Interviewer: The target is the HTH-type transcriptional repressor YtrA from Planctomycetota: MGTSPHQFDIAPSSGVPIYRQIVDQVIALVAGGRLTPGDFLPSVRQVAQTADVNPMTVSKAYGLLEAEGVVERVRGQGMCVSASAASGPLAERRKQAQELLAPAIHRARLLGLTDKQIRALFDATLKDSSP

The starting nanobody, numbered sequentially along its chain, is: QVQLVESGGGLVQAGGSLRLSCAASGRTDIIKMMGWFRQAPGKEREFVAAINRVFKITYYADSVKGRFTISRDNAKNTVYLQMNSLKPEDTAVYYCAAALRLTANYGDEKEYNYWGQGTQVTVSS

Co-folded model of the target and the binder:
């Protein structure tokens, strides 16, 4: 069954170009912390064989990631997650998440909840479906 | 702060099969690659196989390709090495190793941060 395969999870008939799917998945892995600066992406050949896609499509995706500063080419080794990309996109996403959370925390305080109670609610929500 | 424990070694006749296991514990969330290395008496430790845990891509030394398979149990922090068509030259202590980053140099033992104690595999002729 049924444990999900690792990314890259390519859906050729999804209406989204394959190279875009690859780009979006790399960006998501960086944003989620699964890829960090100094991590190498798999080679174009390895991805093409594993995902059963044209190597040129993978190369196009890697080129776009390089052009946007998400990865950088390391001579003789391939594509590596850039330090600036992890700092920039992650820092921006953390800030956006804080902007979503701040009003909720403010309202919880207006309802009389203590910081301890607020932390307990977040912990419970993160851990299971039974608050 | 990662501990690796190998198991599944033993004595087997040539042509036989063994399945090695490597259970990881501790801060397993920071492990990005896991690999198997082996060291025969009087020889340097050599690369056998590795798995990229982020992209689930596998790598093999030429000497074992087609005979050995590295895999991962999604329900456990455990990596397996299925060894088929074993030969006397496969006799060695097999070590599990973990790397904290994805490396292009997956066959270089210096890229691996944590190591198990090893498990003996002996293939009789």
């Amino acid at each position: 069954m049924g444990t999900s395969p690792h990314q890259f999870d390519i859906a050729p008939s999804s209406g989204v170009p394959i190279y875009r799917q690859i780009v979006d998945q790399v960006i998501a892995l960086v944003a989620g912390g699964r890829l960090t600066p100094g991590d190498f992406l798999p080679s174009v050949r390895q991805v093409a064989q594993t995902a059963d896609v044209n190597p040129m499509t993978v190369s196009k995706a890697y080129g776009l990631l390089e052009a946007e500063g998400v990865v950088e080419r390391v001579r003789g080794q391939g594509m590596c997650v850039s330090a600036s990309a992890a700092s920039g996109p992650l820092a921006e996403r953390r800030k956006q998440a804080q902007e979503l959370l701040a009003p909720a925390i403010h309202r919880a305080r207006l309802l009389g909840l203590t910081d301890k109670q607020i932390r307990a609610l977040f912990d419970a929500t993160l851990k299971d479906s039974s608050p | 702060q990662v501990q690796l424990v190998e198991s599944g070694g033993g004595l087997v006749q040539a042509g036989g099969s063994l399945r090695l296991s490597c259970a990881a514990s501790g801060r397993t969330d920071i492990i990005k690659m896991m690999g198997w290395f082996r060291q025969a008496p009087g020889k340097e430790r050599e690369f056998v196989a590795a798995i990229n845990r982020v992209f689930k891509i596998t790598y093999y030394a030429d000497s074992v390709k087609g005979r050995f398979t590295i895999s991962r149990d999604n329900a456990k922090n455990t990596v397996y090495l299925q060894m088929n068509s074993l030969k006397p030259e496969d006799t060695a202590v097999y070590y599990c190793a973990a790397a904290l980053r994805l490396t292009a140099n997956y066959g270089d033992e210096k890229e691996y941060n944590y190591w198990g104690q090893g498990t003996q595999v002996t293939v009789s002729s």

Designer: Every structure and outcome here is a computed prediction, not a measurement.

Interviewer: The first design changes the binder's leucine 102 to histidine, in CDR3. Leu102 rests against target Asp39, and its backbone hydrogen-bonds to Asp39 and the Phe40 backbone. Would predicted binding stay the same?

Designer: No, it would fall sharply, leaving no reliable placement on the target. A polar ring may fit poorly here and disturb the backbone pairing.

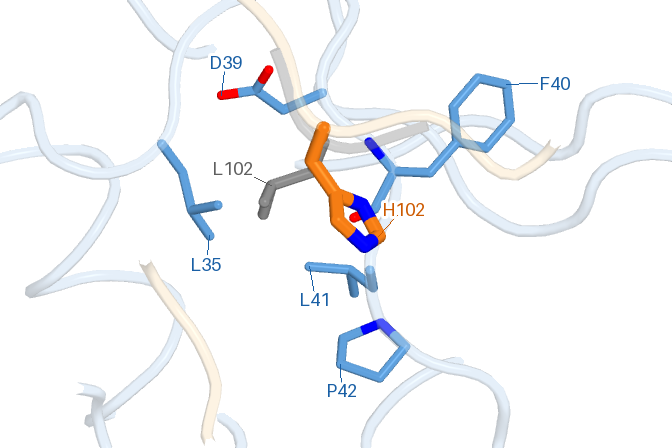
Leucine 102 to histidine, with the old side chain gray, the new one orange, and target Leu35, Asp39, Phe40, Leu41 and Pro42 blue. Each close-up shows one of several predicted models, with close polar atoms joined by dashes; a bond that most other predictions lack is treated as absent in the text.

Interviewer: In CDR2, Asn52 only grazes target Pro42. What does asparagine 52 to phenylalanine do to the interaction?

Designer: It greatly loosens the predicted interaction, and the pose becomes uncertain. There may be no room for a bulky ring.

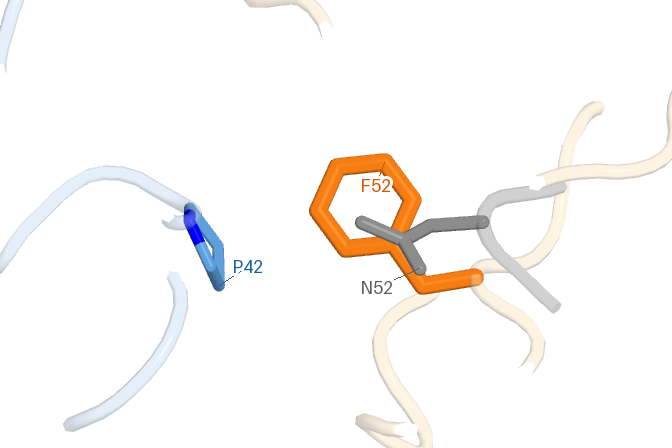
Asparagine 52 to phenylalanine, beside target Pro42.

Interviewer: Binder Lys56, in CDR2, touches target His6, while Leu102 meets target Asp39 and Phe40. True or false: lysine 56 to arginine with leucine 102 to phenylalanine would cost binding.

Designer: True, much of the predicted binding is lost, and no dependable pose emerges. The ring could crowd the backbone pairing, but this design cannot separate the two replacements.

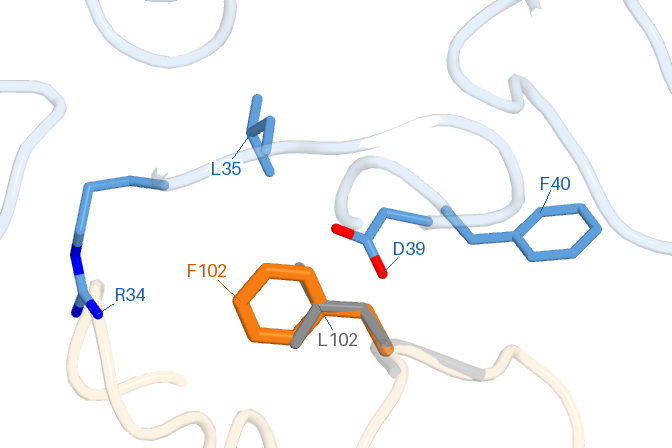
Leucine 102 to phenylalanine, overlaid on the parent's pose near target Arg34, Leu35, Asp39 and Phe40.

Interviewer: Val54 in CDR2 lies against target Leu29. If valine 54 to threonine were the only difference, would binding hold?

Designer: No, it is predicted to drop steeply, with no trustworthy pose. Threonine is similar in size, so the likely problem is a hydroxyl facing a nonpolar surface.

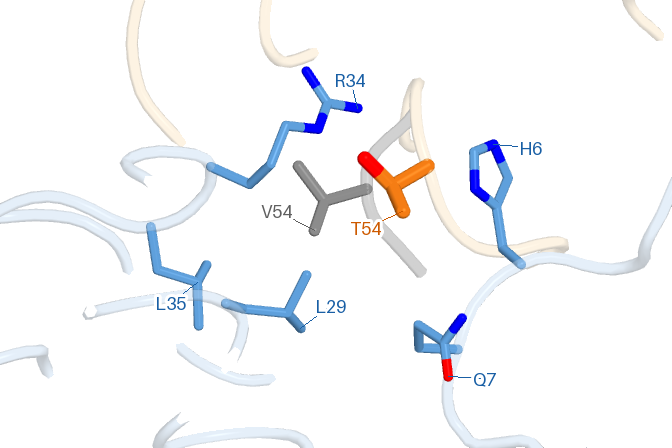
Valine 54 to threonine, overlaid on the parent's pose near target Leu29, Arg34 and Leu35.

Interviewer: Tyr59 in CDR2 contacts target Gln46, and binder Leu102 bonds to target Asp39 and Phe40. What do tyrosine 59 to leucine and leucine 102 to proline do together?

Designer: They weaken the modelled interaction severely, leaving the arrangement unresolved. Proline has no backbone amide hydrogen to donate, which could break the pairing, though either replacement may contribute.

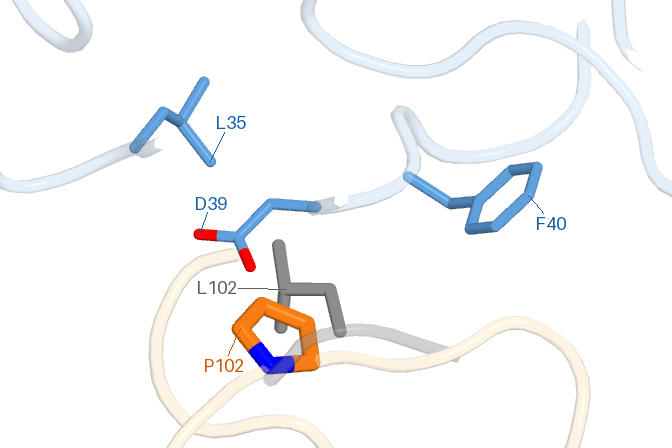
Leucine 102 to proline, with target Leu35, Asp39 and Phe40.

Interviewer: Glu111 in CDR3 has no consistent target contact. True or false: glutamate 111 to lysine would cost binding.

Designer: False; predicted binding improves, and this becomes the parent sequence. Lys111 makes no consistent contact either, so the contacts don't explain why reversing the charge helps.

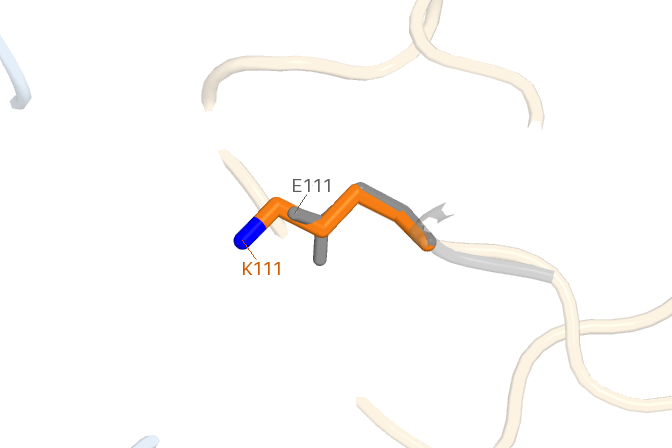
Glutamate 111 to lysine, with no target residue near enough to draw.

Interviewer: Phe55 in CDR2 nestles among target Gln7, Phe8, Leu29, Leu35, Leu41 and Pro42. Would binding be unchanged by phenylalanine 55 to lysine?

Designer: No, a large decrease is predicted, and the binder cannot be placed reliably. Burying a charge in this mostly hydrophobic pocket is probably costly.

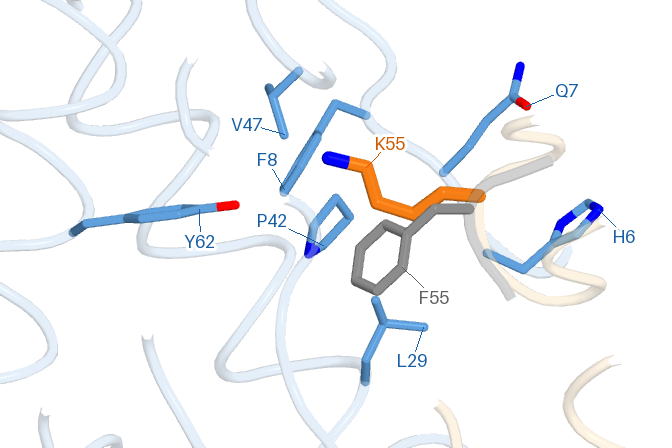
Phenylalanine 55 to lysine, overlaid on the parent's pose near target Gln7, Phe8, Leu29 and Pro42.

Interviewer: Ala104 in CDR3 touches target Gln77. What does alanine 104 to proline do?

Designer: It tightens the predicted interaction and joins Lys111 in the parent sequence. Pro104 contacts both target Phe40 and Gln77. Its ring plausibly adds nonpolar surface while steadying the loop.

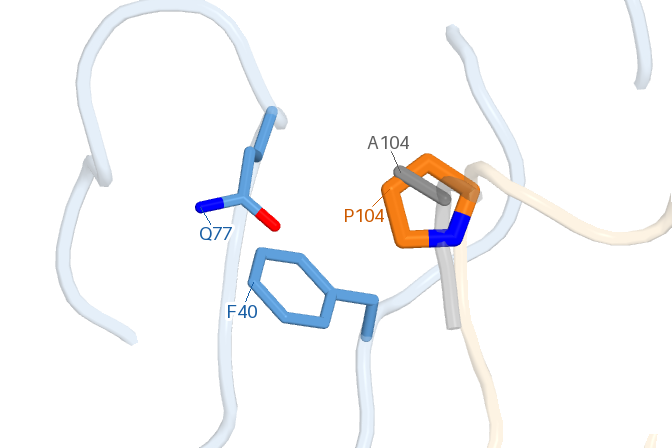
Alanine 104 to proline, with target Phe40 and Gln77.

Interviewer: In this parent, Phe55 sits among target Phe8, Leu29, Leu35, Leu41 and Pro42. True or false: phenylalanine 55 to lysine would cost binding here.

Designer: True, the predicted loss is again large and the pose unclear. The gain from Pro104 apparently cannot offset a charge in that pocket.

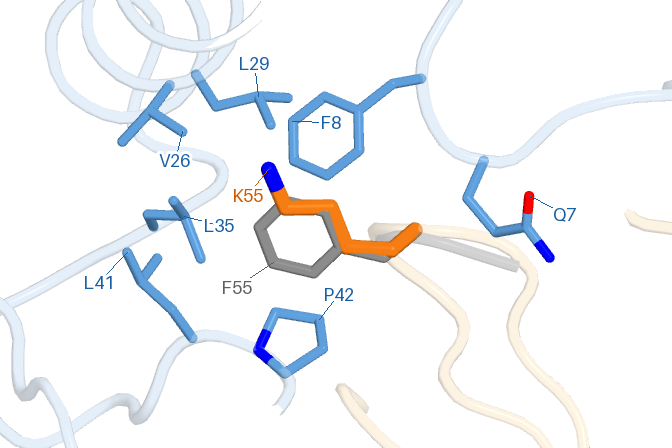
Phenylalanine 55 to lysine, overlaid on the parent's pose near target Phe8, Leu29, Leu35, Leu41 and Pro42.

Interviewer: Binder Lys56 now leans on target Gln7. With lysine 56 to arginine alone, would binding remain the same?

Designer: Yes, predicted binding is about the same, so the parent keeps lysine. Arg56 touches target His6 instead, and one long, positive side chain seems as good as the other. That suggests phenylalanine at 102 caused the loss in the earlier pair.

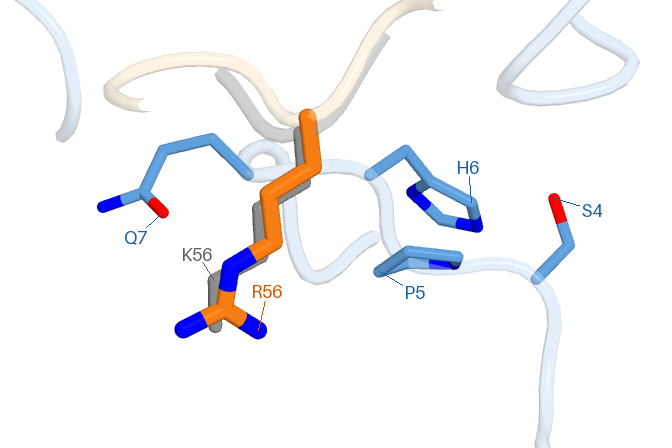
Lysine 56 to arginine, with target Ser4, Pro5, His6 and Gln7.

Interviewer: Asn113 in CDR3 makes no lasting contact with the target. What does asparagine 113 to aspartate do?

Designer: Nothing notable; the modelled interaction holds, and the parent is unchanged. Asp113 also lacks a lasting contact, which probably makes its charge easy to tolerate.

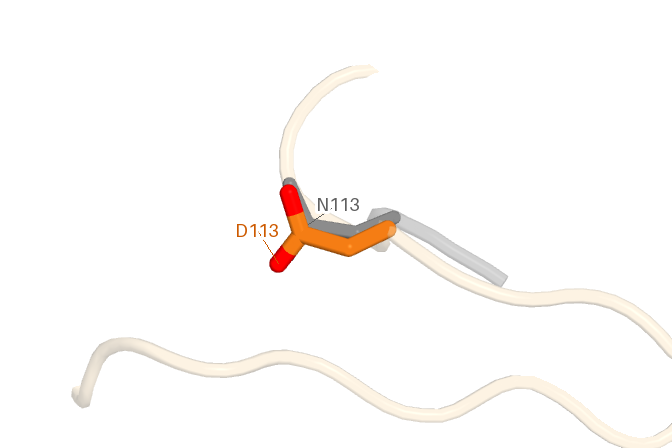
Asparagine 113 to aspartate, with no target residue within drawing range.

Interviewer: Binder Leu102 still lies against target Asp39 and pairs with the Phe40 backbone. True or false: leucine 102 to aspartate would cost binding.

Designer: True, predicted binding falls heavily, with no convincing pose. Repulsion from target Asp39 may contribute, but histidine also fares badly here, so leucine's shape and nonpolar character probably matter too.

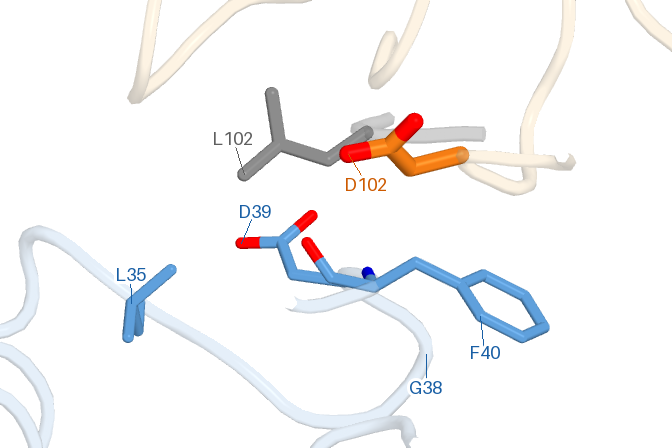
Leucine 102 to aspartate, with target Leu35, Gly38, Asp39 and Phe40.

Interviewer: Binder Tyr59 rests on target Gln46. Would tyrosine 59 to isoleucine leave binding as it is?

Designer: No, it is expected to decrease. Ile59 still touches Gln46, so the contacts alone don't explain it. A flat ring may cover the glutamine better than a branched chain does.

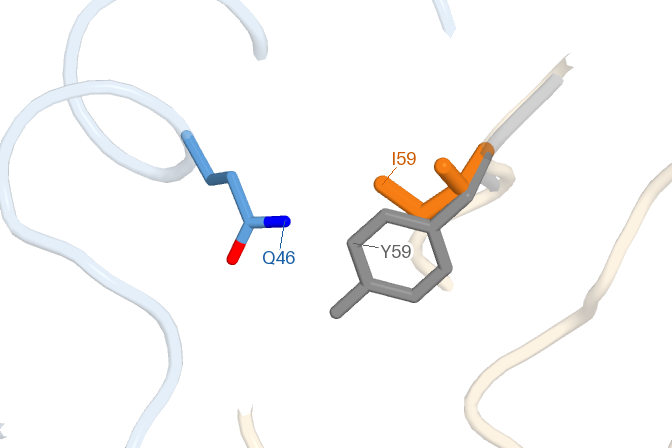
Tyrosine 59 to isoleucine, beside target Gln46.

Interviewer: Binder Pro104 meets target Phe40 and Gln77. How does proline 104 to glycine affect the interaction?

Designer: It loosens the predicted interaction. Gly104 keeps neither contact. The order of proline, then alanine, then glycine suggests that side-chain surface, rigidity or both help here.

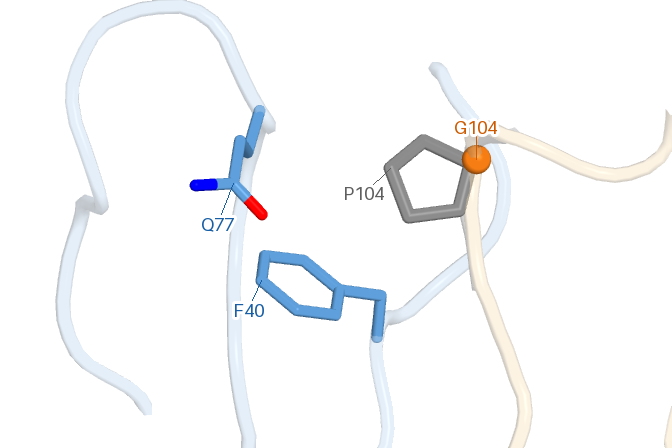
Proline 104 to glycine, with target Phe40 and Gln77.

Interviewer: Binder Phe55 occupies the pocket of target Phe8, Leu29, Leu35, Leu41 and Pro42. True or false: phenylalanine 55 to leucine would cost binding.

Designer: True, predicted binding is lost, though less than with lysine. Leu55 retains Phe8 and Pro42 but loses the target's leucines. The pocket seems to need the ring's reach as well as its hydrophobicity.

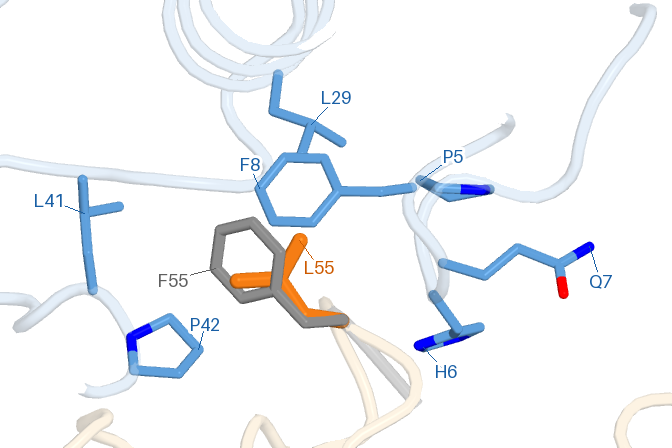
Phenylalanine 55 to leucine, with target Phe8, Leu29, Leu41 and Pro42.

Interviewer: In CDR2, Arg53 just brushes target Arg34, and Lys56 touches target Gln7. With arginine 53 to leucine and lysine 56 to arginine, would binding stay the same?

Designer: No, it is predicted to increase, and both replacements enter the parent sequence. The Leu53 backbone hydrogen-bonds to target Ser4, and Arg56 contacts target Ser4 and Gln7, while binder Val54 loses target Leu35. Since Arg56 alone changes little, the gain likely comes from Leu53 or the combination. Removing a positive charge near target Arg34 may let the loop settle against the target's N-terminal segment.

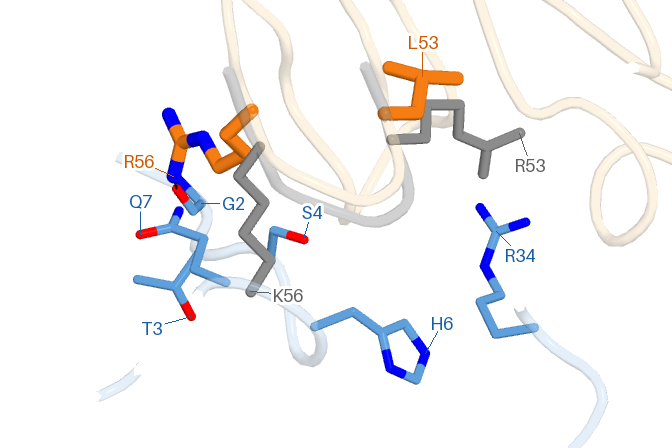
Arginine 53 to leucine and lysine 56 to arginine, with target Thr3, Ser4, His6, Gln7 and Arg34.

Interviewer: Which design is best overall?

Designer: This one, carrying arginine 53 to leucine, lysine 56 to arginine, alanine 104 to proline and glutamate 111 to lysine. Its interface is confidently modelled, and its predicted binding is far better than the starting design's. Its sequence is: QVQLVESGGGLVQAGGSLRLSCAASGRTDIIKMMGWFRQAPGKEREFVAAINLVFRITYYADSVKGRFTISRDNAKNTVYLQMNSLKPEDTAVYYCAAALRLTPNYGDEKKYNYWGQGTQVTVSS

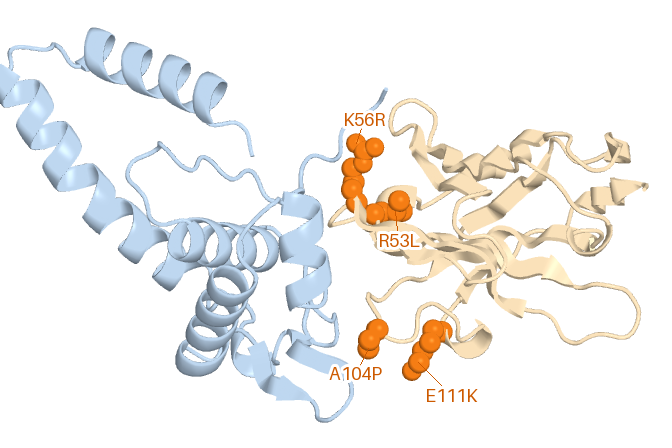
The whole final complex, with the target pale blue, the binder pale orange and the side chains that differ from the start as orange spheres.

Interviewer: What does this target want from a binder?

Designer: The predictions favor a nonpolar CDR2 tip, with aromatic Phe55 among target Phe8, Leu29, Leu35 and Pro42, and Val54 against Leu29. Nearby, they prefer the binder's Tyr59 on target Gln46, and Leu53 with Arg56 by target Ser4.

In CDR3, they favor Leu102, whose backbone pairs with target Phe40, and a rigid Pro104 against target Phe40 and Gln77. Binder Lys111 helps for reasons that remain unclear. Lys32 in CDR1 forms a salt bridge with target Asp39, and binder Ile57 contacts target Pro42, Gln46 and Thr50, though neither position is varied.

On the binder, the predictions argue against bulk at 52, a hydroxyl at 54, a charged or smaller side chain at 55, isoleucine at 59, glycine at 104, and polar, charged or ring-shaped replacements for Leu102.